# Antibody Fv design against Shewanella TusB

The starting design is an antibody Fv modelled against TusB, a sulfurtransferase complex subunit from Shewanella.

Target sequence: MILHLIKDTPANSSALNTCLRYARKQTDSILLSGNAVNCLLQAEVLAHLADYKIYVSQEDVAARGLTRFLKQIEQVNYSEFVALSLKYDKVISW

Starting design: VH: EVHLLESGGNLVQPGGSLRLSCAASGFDVNLYYISWVRQAPGKGLEWVSGVLFVFSRIDYADAVKGRFTITRDNSKNTLYLQMNSLRAEDTAIYYCAKDPTLVPDWDYFSWGQGTLVTVSS VL: DIQMTQSPSSLSASVGDRVTITCQASQDIGNLLAWYQQKPGKAPELRIYDASTLETGVPSRFSGSGSGTDFTFTISSLQPEDIATYYCQQEKSNPYTFGPGTKVDIK

Modelled complex:
């Protein structure tokens, strides 16, 4: 079970696309932080995230004024991120 | 243009079943949180259920849990509310509503015009 | 479940009057509160979200304020087209409960 961390959008790096080649829908989760929280606002990118368990950084969502748009996505603050990371065998930053 | 159209409301006896349709156009029904909200005659609004299909999330209010089921037909960009074991208190206008969650568009929220369900002996 | 209350249940006011409606949540919902307007025979329409942000195209005479558990919706100068029932809705957690509504009429 792997928690995948993504901080950049596809426009700025290959991190998300590379991550999705290795991430397993049934066992892994993806945490979007930084500018990557914007990925959920783009229909093409959102369709590629289908059936993955997605988390977003609460702080990064709030800082970008996206709280209403992402209210249906589980948001985690720093302490919740620490607790979440302990549930996984590995944490990989892409 | 974003548009939602409810249909399937009818008169039905207590204990009966009915299927409501919410046909969507102008957006992909899978990518937005879509709710069913009902309003009994002369009463306020009551949230009934909601779905975000892209992440397989379906939510039901306690009053309808176990009796109502949301499904979809992707080829028609339509979701359904299957209502079983209907009771008199289920009598209402049923609206489907698009939440502006996730992919923003110029119409952040949209409601259909509603379909009337009457449960009466 | 988060319970929502509204006051008053109805009011009548003259054109040009300031109208104030309050909404109270049974627990802290931050600013995750919306205000809807429902004109007779029509579907509800969003007017305010995140407690104080006007939806696009909503006249500036509408405003909202509050956070936590206590919220206020104001029409600074009531117009004839504002005859409607107004509902608050919490958007913090499922079920996304509505207040019971406030009916606004013109004297």
């Amino acid at each position: 079970m792997i928690l995948h961390l993504i901080k950049d959008t596809p426009a700025n790096s290959s991190a998300l696309n590379t991550c999705l080649r290795y991430a397993r829908k049934q066992t892994d989760s993806i945490l979007l932080s930084g500018n990557a929280v914007n990925c959920l606002l783009q229909a093409e990118v959102l369709a590629h995230l289908a059936d993955y368990k997605i988390y977003v950084s609460q702080e990064d969502v709030a800082a970008r004024g996206l709280t209403r748009f992402l209210k249906q996505i589980e948001q985690v603050n720093y302490s919740e991120f620490v607790a979440l990371s302990l549930k996984y065998d590995k944490v990989i930053s892409w | 243009e974003v548009h939602l159209l409810e249909s399937g409301g009818n008169l039905v006896q207590p204990g009966g079943s009915l299927r409501l349709s919410c046909a969507a156009s102008g957006f992909d029904v899978n990518l937005y949180y879509i709710s069913w909200v009902r309003q009994a005659p002369g009463k306020g609004l009551e949230w009934v259920s909601g779905v975000l299909f892209v992440f397989s999330r379906i939510d039901y209010a306690d009053a309808v849990k176990g009796r109502f089921t949301i499904t979809r037909d992707n080829s028609k960009n339509t979701l359904y509310l299957q209502m079983n074991s209907l009771r008199a208190e289920d009598t209402a206008i049923y609206y489907c509503a698009k939440d502006p969650t996730l992919v923003p568009d110029w119409d952040y929220f949209s409601w259909g015009q509603g379909t009337l369900v009457t449960v009466s002996s | 479940d988060i319970q929502m209350t509204q006051s008053p249940s109805s009011l009548s006011a003259s054109v040009g009057d300031r109208v104030t409606i309050t909404c109270q949540a049974s627990q802290d919902i931050g600013n995750l509160l919306a205000w809807y307007q429902q004109k007779p025979g029509k579907a509800p329409e969003l007017r305010i979200y995140d407690a104080s942000t006007l939806e696009t195209g909503v006249p500036s005479r509408f405003s909202g304020s509050g956070s936590g558990t206590d919220f206020t919706f104001t029409i600074s100068s009531l117009q004839p087209e504002d005859i409607a029932t107004y509902y608050c809705q919490q958007e913090k957690s499922n079920p996304y409960t509505f207040g019971p509504g406030t009916k606004v009429d013109i004297k």

Binder residues are marked HC (heavy chain) or LC (light chain) and numbered sequentially along each chain. Unmarked residues belong to the target. All structures here are computed, as is every verdict on whether a swap helps or hurts binding, and nothing has been measured.

The heavy chain covers a hydrophobic patch, with HC F55 against target L46, L49, I54 and I73, and the CDR-H3 stretch HC L102 to P104 over L41, A43, L46, F69 and I73. Alongside it, HC D99 and LC E91 form salt bridges with target K71, while residues from both chains surround Q72. This design is the current lead until a candidate beats it.

1. HC F55Y + HC D99S + LC L32Y. HC F55 sits in the hydrophobic patch, HC D99 pairs with target K71, and LC L32 grazes T67. If these swaps are introduced, binding is predicted to weaken. The candidate has no reliable pose. A hydroxyl among nonpolar side chains and a lost negative charge are both plausible costs, but they cannot be separated here.

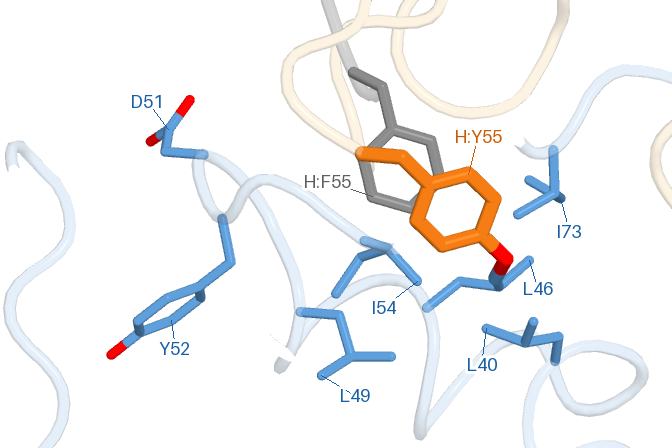
HC F55Y near target L46, L49, I54 and I73, with the old side chain gray, the new one orange and target residues blue. The close-ups each come from a single predicted structure, whose polar contacts are dashed; a bond that most other predictions lack is treated as absent in the text.

2. HC V54I. This CDR-H2 valine rests on target A50, and its backbone hydrogen-bonds to that of D51. Per the model, binding moves downward relative to the current lead. No dependable complex emerges, and the contacts do not explain why one extra methylene should matter in this design.

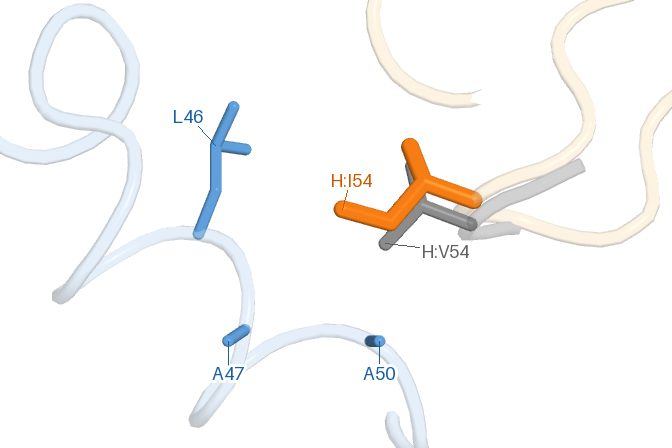
HC V54I beside target L46, A47 and A50.

3. HC Y33F + HC L52R + HC Y108K. HC Y33 lies against target Q72, HC L52 only brushes it, and HC Y108 has no lasting contact. With these swaps applied, predicted binding is reduced. The model cannot place the candidate with confidence. Adding positive charges may be unfavorable on a face that already carries R68 and K71, though no single swap can be blamed.

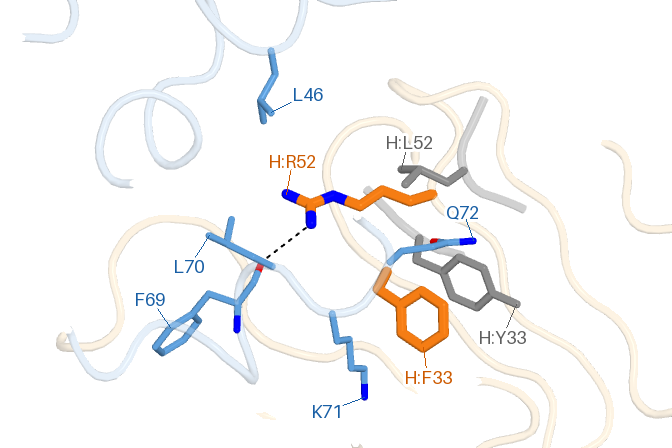
HC L52R and HC Y33F with target F69, K71 and Q72.

4. LC L32K + LC E91T + LC Y96V. LC L32 is at the margin by target T67, LC E91 forms a salt bridge with K71, and LC Y96 lies against Q72 and hydrogen-bonds to it. The swaps severely compromise predicted affinity, leaving the binding mode unresolved. Threonine cannot supply the charge pair and valine cannot supply the hydrogen bond, so the light chain probably loses much of its polar hold.

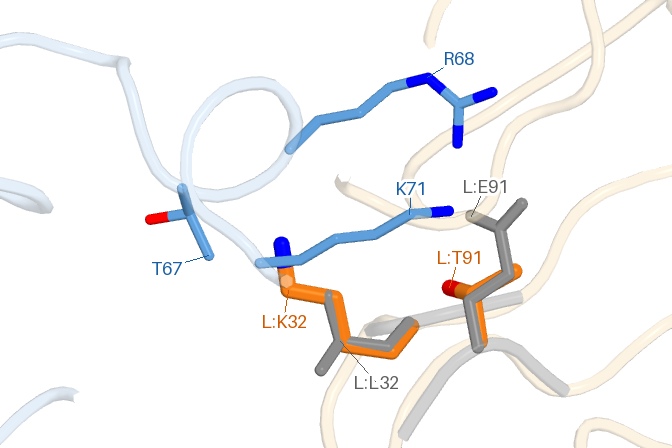
LC E91T and LC L32K, laid onto the earlier design's pose, with target T67, R68 and K71.

5. HC F55L + HC P104S + LC Y49S. HC F55 fills the patch around target L46, HC P104 touches L41 and F69, and the framework residue LC Y49 leans on R68. The computed effect on binding is negative, and no trustworthy pose results. Each swap gives up a ring, which may leave less nonpolar surface against the target and a looser CDR-H3.

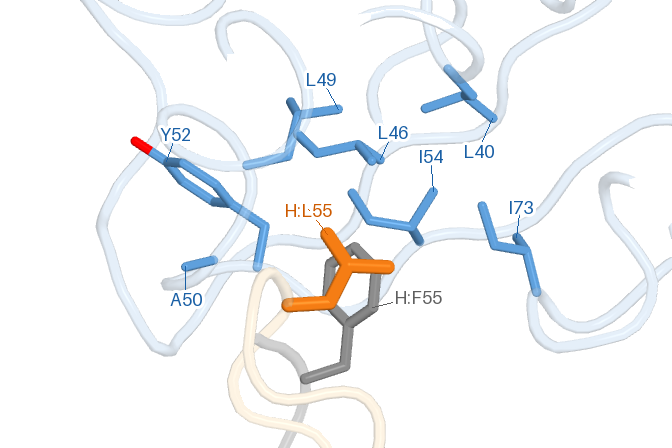
HC F55L among target L46, L49, I54 and I73.

6. HC R57K + HC P100S + HC T101V. HC R57 hydrogen-bonds to the side chain and backbone of target Q72, HC P100 skims R68 and F69, and HC T101 contacts F69 and Q72. If these swaps are made, binding is expected to improve, and this candidate becomes the current lead.

HC K57 lies against Q72 and keeps the side-chain hydrogen bond, though not the backbone one. HC S100 remains peripheral, HC V101 adds contact with K71, and LC D50 gains a salt bridge with R68. A methyl in place of threonine's hydroxyl may suit the F69 ring and the aliphatic stem of K71, but the gain belongs to the set as a whole.

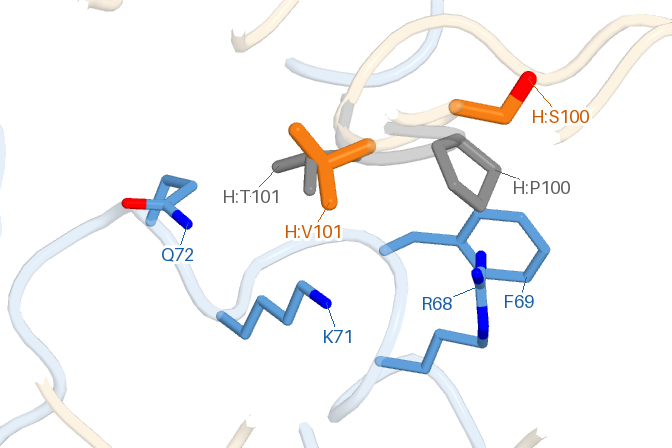
HC T101V and HC P100S with target R68, F69, K71 and Q72.

7. HC V54M + HC L102F + HC P104V. HC V54 touches target L46 and A50, and HC P104 covers L41 and F69. HC L102 sits on L46 and I73, with a backbone hydrogen bond to F69. Modelled binding moves sharply downward, with no settled pose. All the replacements are hydrophobic, which suggests that the patch selects for size and shape as well.

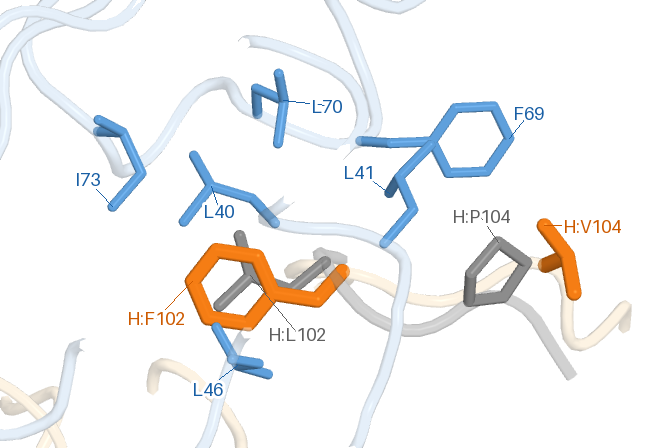
HC L102F and HC P104V with target L41, L46, F69 and I73.

8. HC P104G + LC L32A + LC D50I. HC P104 rests on target L41 and F69, LC L32 has no regular partner, and LC D50 makes the salt bridge with R68. With these swaps applied, predicted binding is greatly reduced. The model finds no convincing placement. Glycine removes the proline's contact surface and rigidity, while isoleucine cannot balance the arginine's charge, so either could contribute.

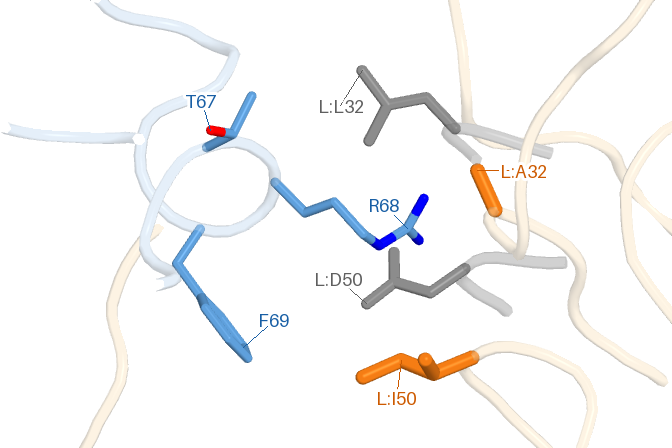
LC D50I and LC L32A near target T67, R68 and F69.

9. HC Y33F. The CDR-H1 tyrosine lies against target Q72. The swap strongly boosts predicted affinity, and the candidate takes over as the current lead.

HC F33 still touches Q72, and the contact changes appear elsewhere. HC S100 now hydrogen-bonds to R68 and meets F69, while LC N94 gains a hydrogen bond to Q72 and HC K57 loses its own. Removing the hydroxyl may let the neighboring loops settle more closely. Candidate 3 also had this swap, so its decline likely came from the accompanying swaps or the earlier background.

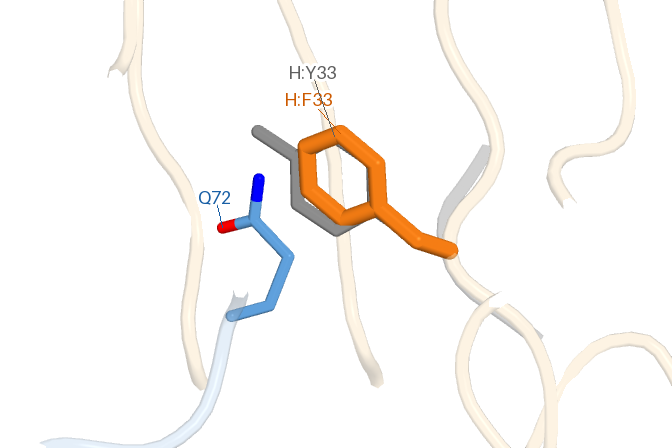
HC Y33F next to target Q72.

10. HC L31F + HC L52S + HC F55K. HC L31 contacts target A43 and L46, HC L52 is just within reach of Q72 and I73, and HC F55 nests among L40, L46, L49, I54 and I73. The predicted effect on binding is strongly negative, and the pose becomes uncertain. Burying a charged lysine in that pocket is the likeliest cost, although it is not tested alone.

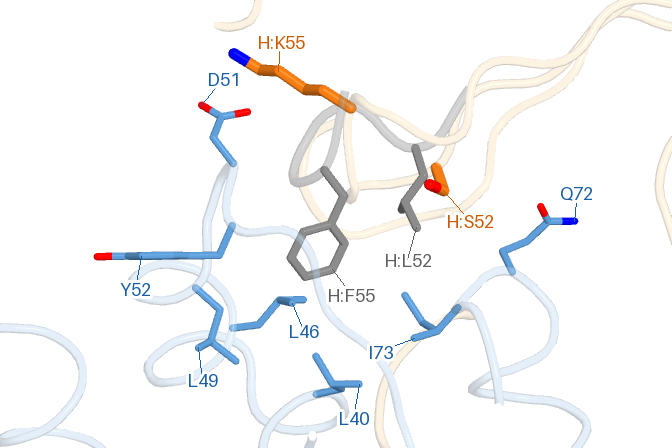
HC F55K and HC L52S, laid onto the earlier design's pose, with target L46, L49, Q72 and I73.

11. HC V29I + HC V54I + LC E91H. HC V29 makes no persistent contact, HC V54 rests on target L46 and A50, and LC E91 now forms salt bridges with both R68 and K71. If these swaps are introduced, binding is predicted to stay about the same, so the current lead stands.

HC I29 stays off the target, and HC I54 keeps the valine's contacts. LC H91 trades the salt bridges for side-chain and backbone hydrogen bonds to K71, which may partly compensate. HC L31 loses A43, and HC S100 loses F69 and its bond to R68. Set against candidate 2, this suggests that tolerance for HC I54 depends on the surrounding design.

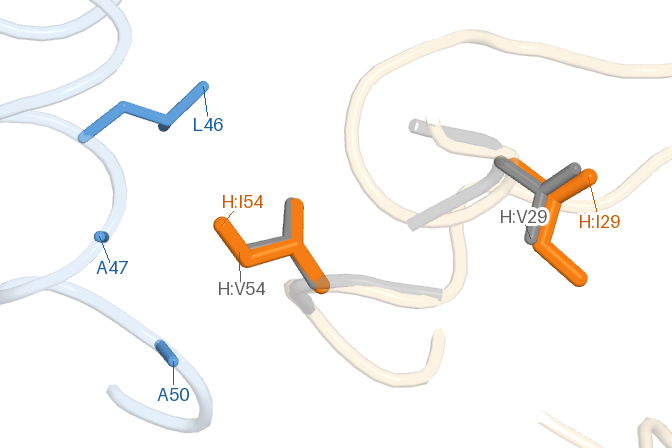
HC V54I and HC V29I, with target L46, A47 and A50.

12. HC L31Y + LC I29V + LC E91D. HC L31 sits on target A43 and L46, LC I29 has no stable contact, and LC E91 pairs with R68 and K71. Per the model, binding moves upward, making this the current lead.

HC Y31 reaches farther along the target helix to A47, and LC V29 remains out of contact. LC D91 keeps both salt bridges and adds a backbone hydrogen bond to K71. Broader cover of the helix and a snugger fit for the shorter acid could each help.

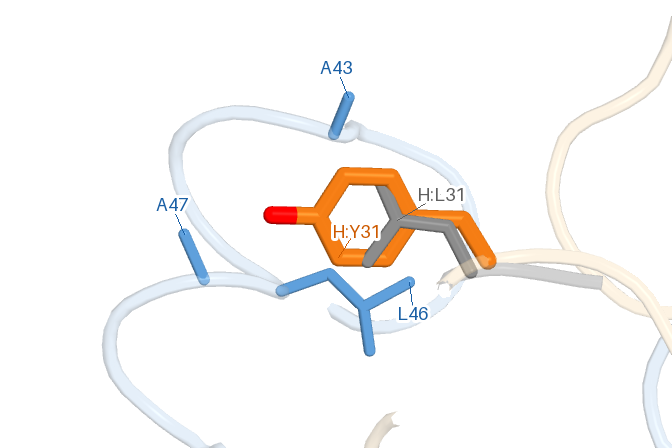
HC L31Y against target A43, L46 and A47.

13. HC F33D. The phenylalanine ring contacts target Q72. With this swap applied, computed binding is heavily reduced, and no credible pose remains. Although K71 is nearby, a small charged group seems a poor substitute for a nonpolar ring here.

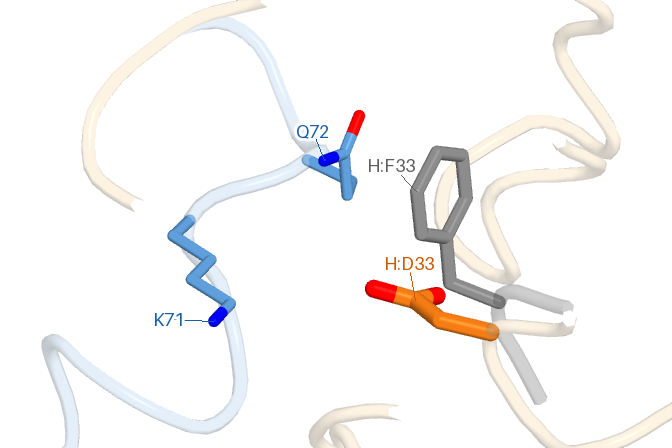
HC F33D, laid onto the earlier design's pose, with target K71 and Q72.

14. HC F55T + HC P104R + LC N94G. HC F55 occupies the hydrophobic pocket, HC P104 lies on target L41 and F69, and LC N94 hydrogen-bonds to Q72. The swaps badly compromise predicted affinity, and the model settles on no clear arrangement. Threonine probably underfills the pocket, arginine brings charge to a nonpolar surface, and glycine has no side chain to offer Q72.

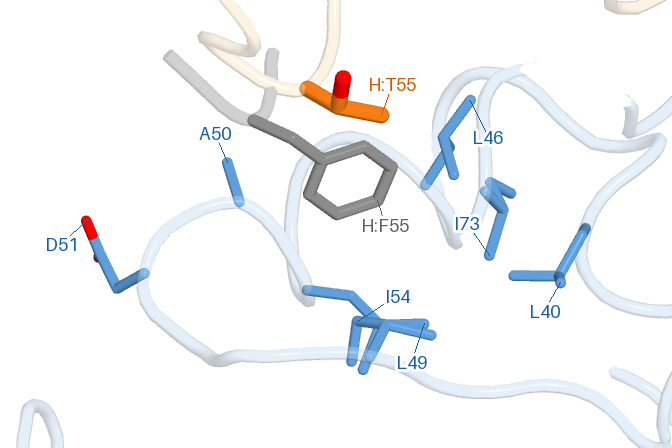
HC F55T among target L40, L46, L49, I54 and I73.

15. HC F33Y. This returns a hydroxyl to the ring that touches target Q72. The modelled effect on binding is strongly negative. HC Y33 keeps that contact, HC K57 regains its hydrogen bond to Q72, and HC L102 regains its backbone bond to F69. However, HC S100 lets go of R68 and HC V101 loses F69. This mirrors candidate 9 and supports the idea that the hydroxyl disturbs how CDR-H3 sits.

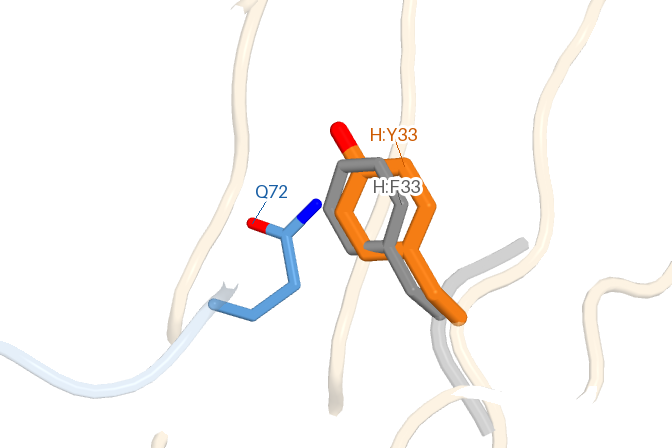
HC F33Y next to target Q72.

16. HC Y108V + LC N94H + LC Y96D. HC Y108 now lies against target R68 and F69, while LC N94 and LC Y96 both hydrogen-bond to Q72. If these swaps are introduced, binding is expected to weaken greatly. LC H94 preserves its bond, but HC V108 only grazes R68, and LC D96 loses Q72 and scarcely reaches K71. HC S100 also stops resting against R68. The shorter side chains probably cannot span the gaps the tyrosines filled.

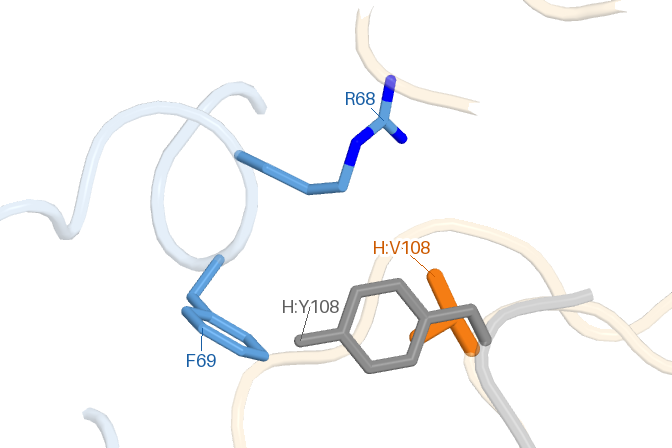
HC Y108V near target R68 and F69.

The best design overall is candidate 12, which has a confidently modelled interface and far better predicted binding than the start. It carries HC L31Y + HC Y33F + HC R57K + HC P100S + HC T101V + LC I29V + LC E91D.

Final design: VH: EVHLLESGGNLVQPGGSLRLSCAASGFDVNYYFISWVRQAPGKGLEWVSGVLFVFSKIDYADAVKGRFTITRDNSKNTLYLQMNSLRAEDTAIYYCAKDSVLVPDWDYFSWGQGTLVTVSS VL: DIQMTQSPSSLSASVGDRVTITCQASQDVGNLLAWYQQKPGKAPELRIYDASTLETGVPSRFSGSGSGTDFTFTISSLQPEDIATYYCQQDKSNPYTFGPGTKVDIK

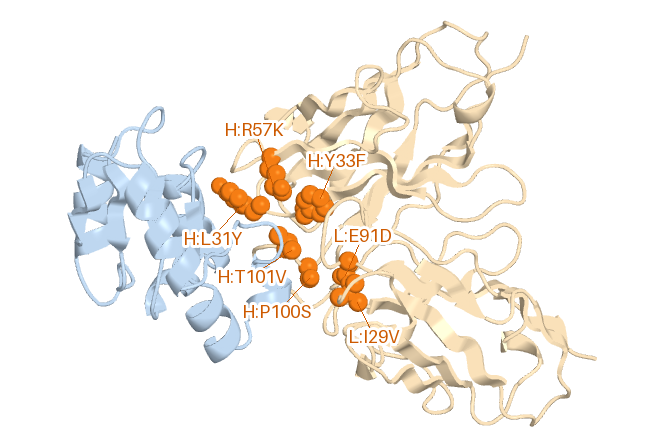
The whole final complex, with the target pale blue, the binder pale orange and side chains that differ from the start as orange spheres.

On the target's hydrophobic patch, the predictions favor well-fitted nonpolar side chains: HC F55 in the pocket of L40, L46, L49, I54 and I73, HC L102 on L46 and I73, and HC P104 on L41 and F69. Every candidate that changes one of these fares worse, although always with other swaps present. The favored design also has HC Y31 along the helix and HC V101 against F69.

Around target R68 and K71, the predictions favor acids at HC D99, LC D50 and LC D91, with HC S100 and HC Y108 also meeting R68. A histidine at LC 91 is tolerated in one combination. Target Q72 is best served by hydrogen bonds from LC N94 and LC Y96 and by a plain phenyl ring at HC 33, the best-isolated preference of all.

The predictions argue against a hydroxyl or an acid at HC 33. More tentatively, they disfavor polar or charged groups in the hydrophobic patch, added positive charge near R68 and K71, and shorter replacements for HC Y108 and LC Y96.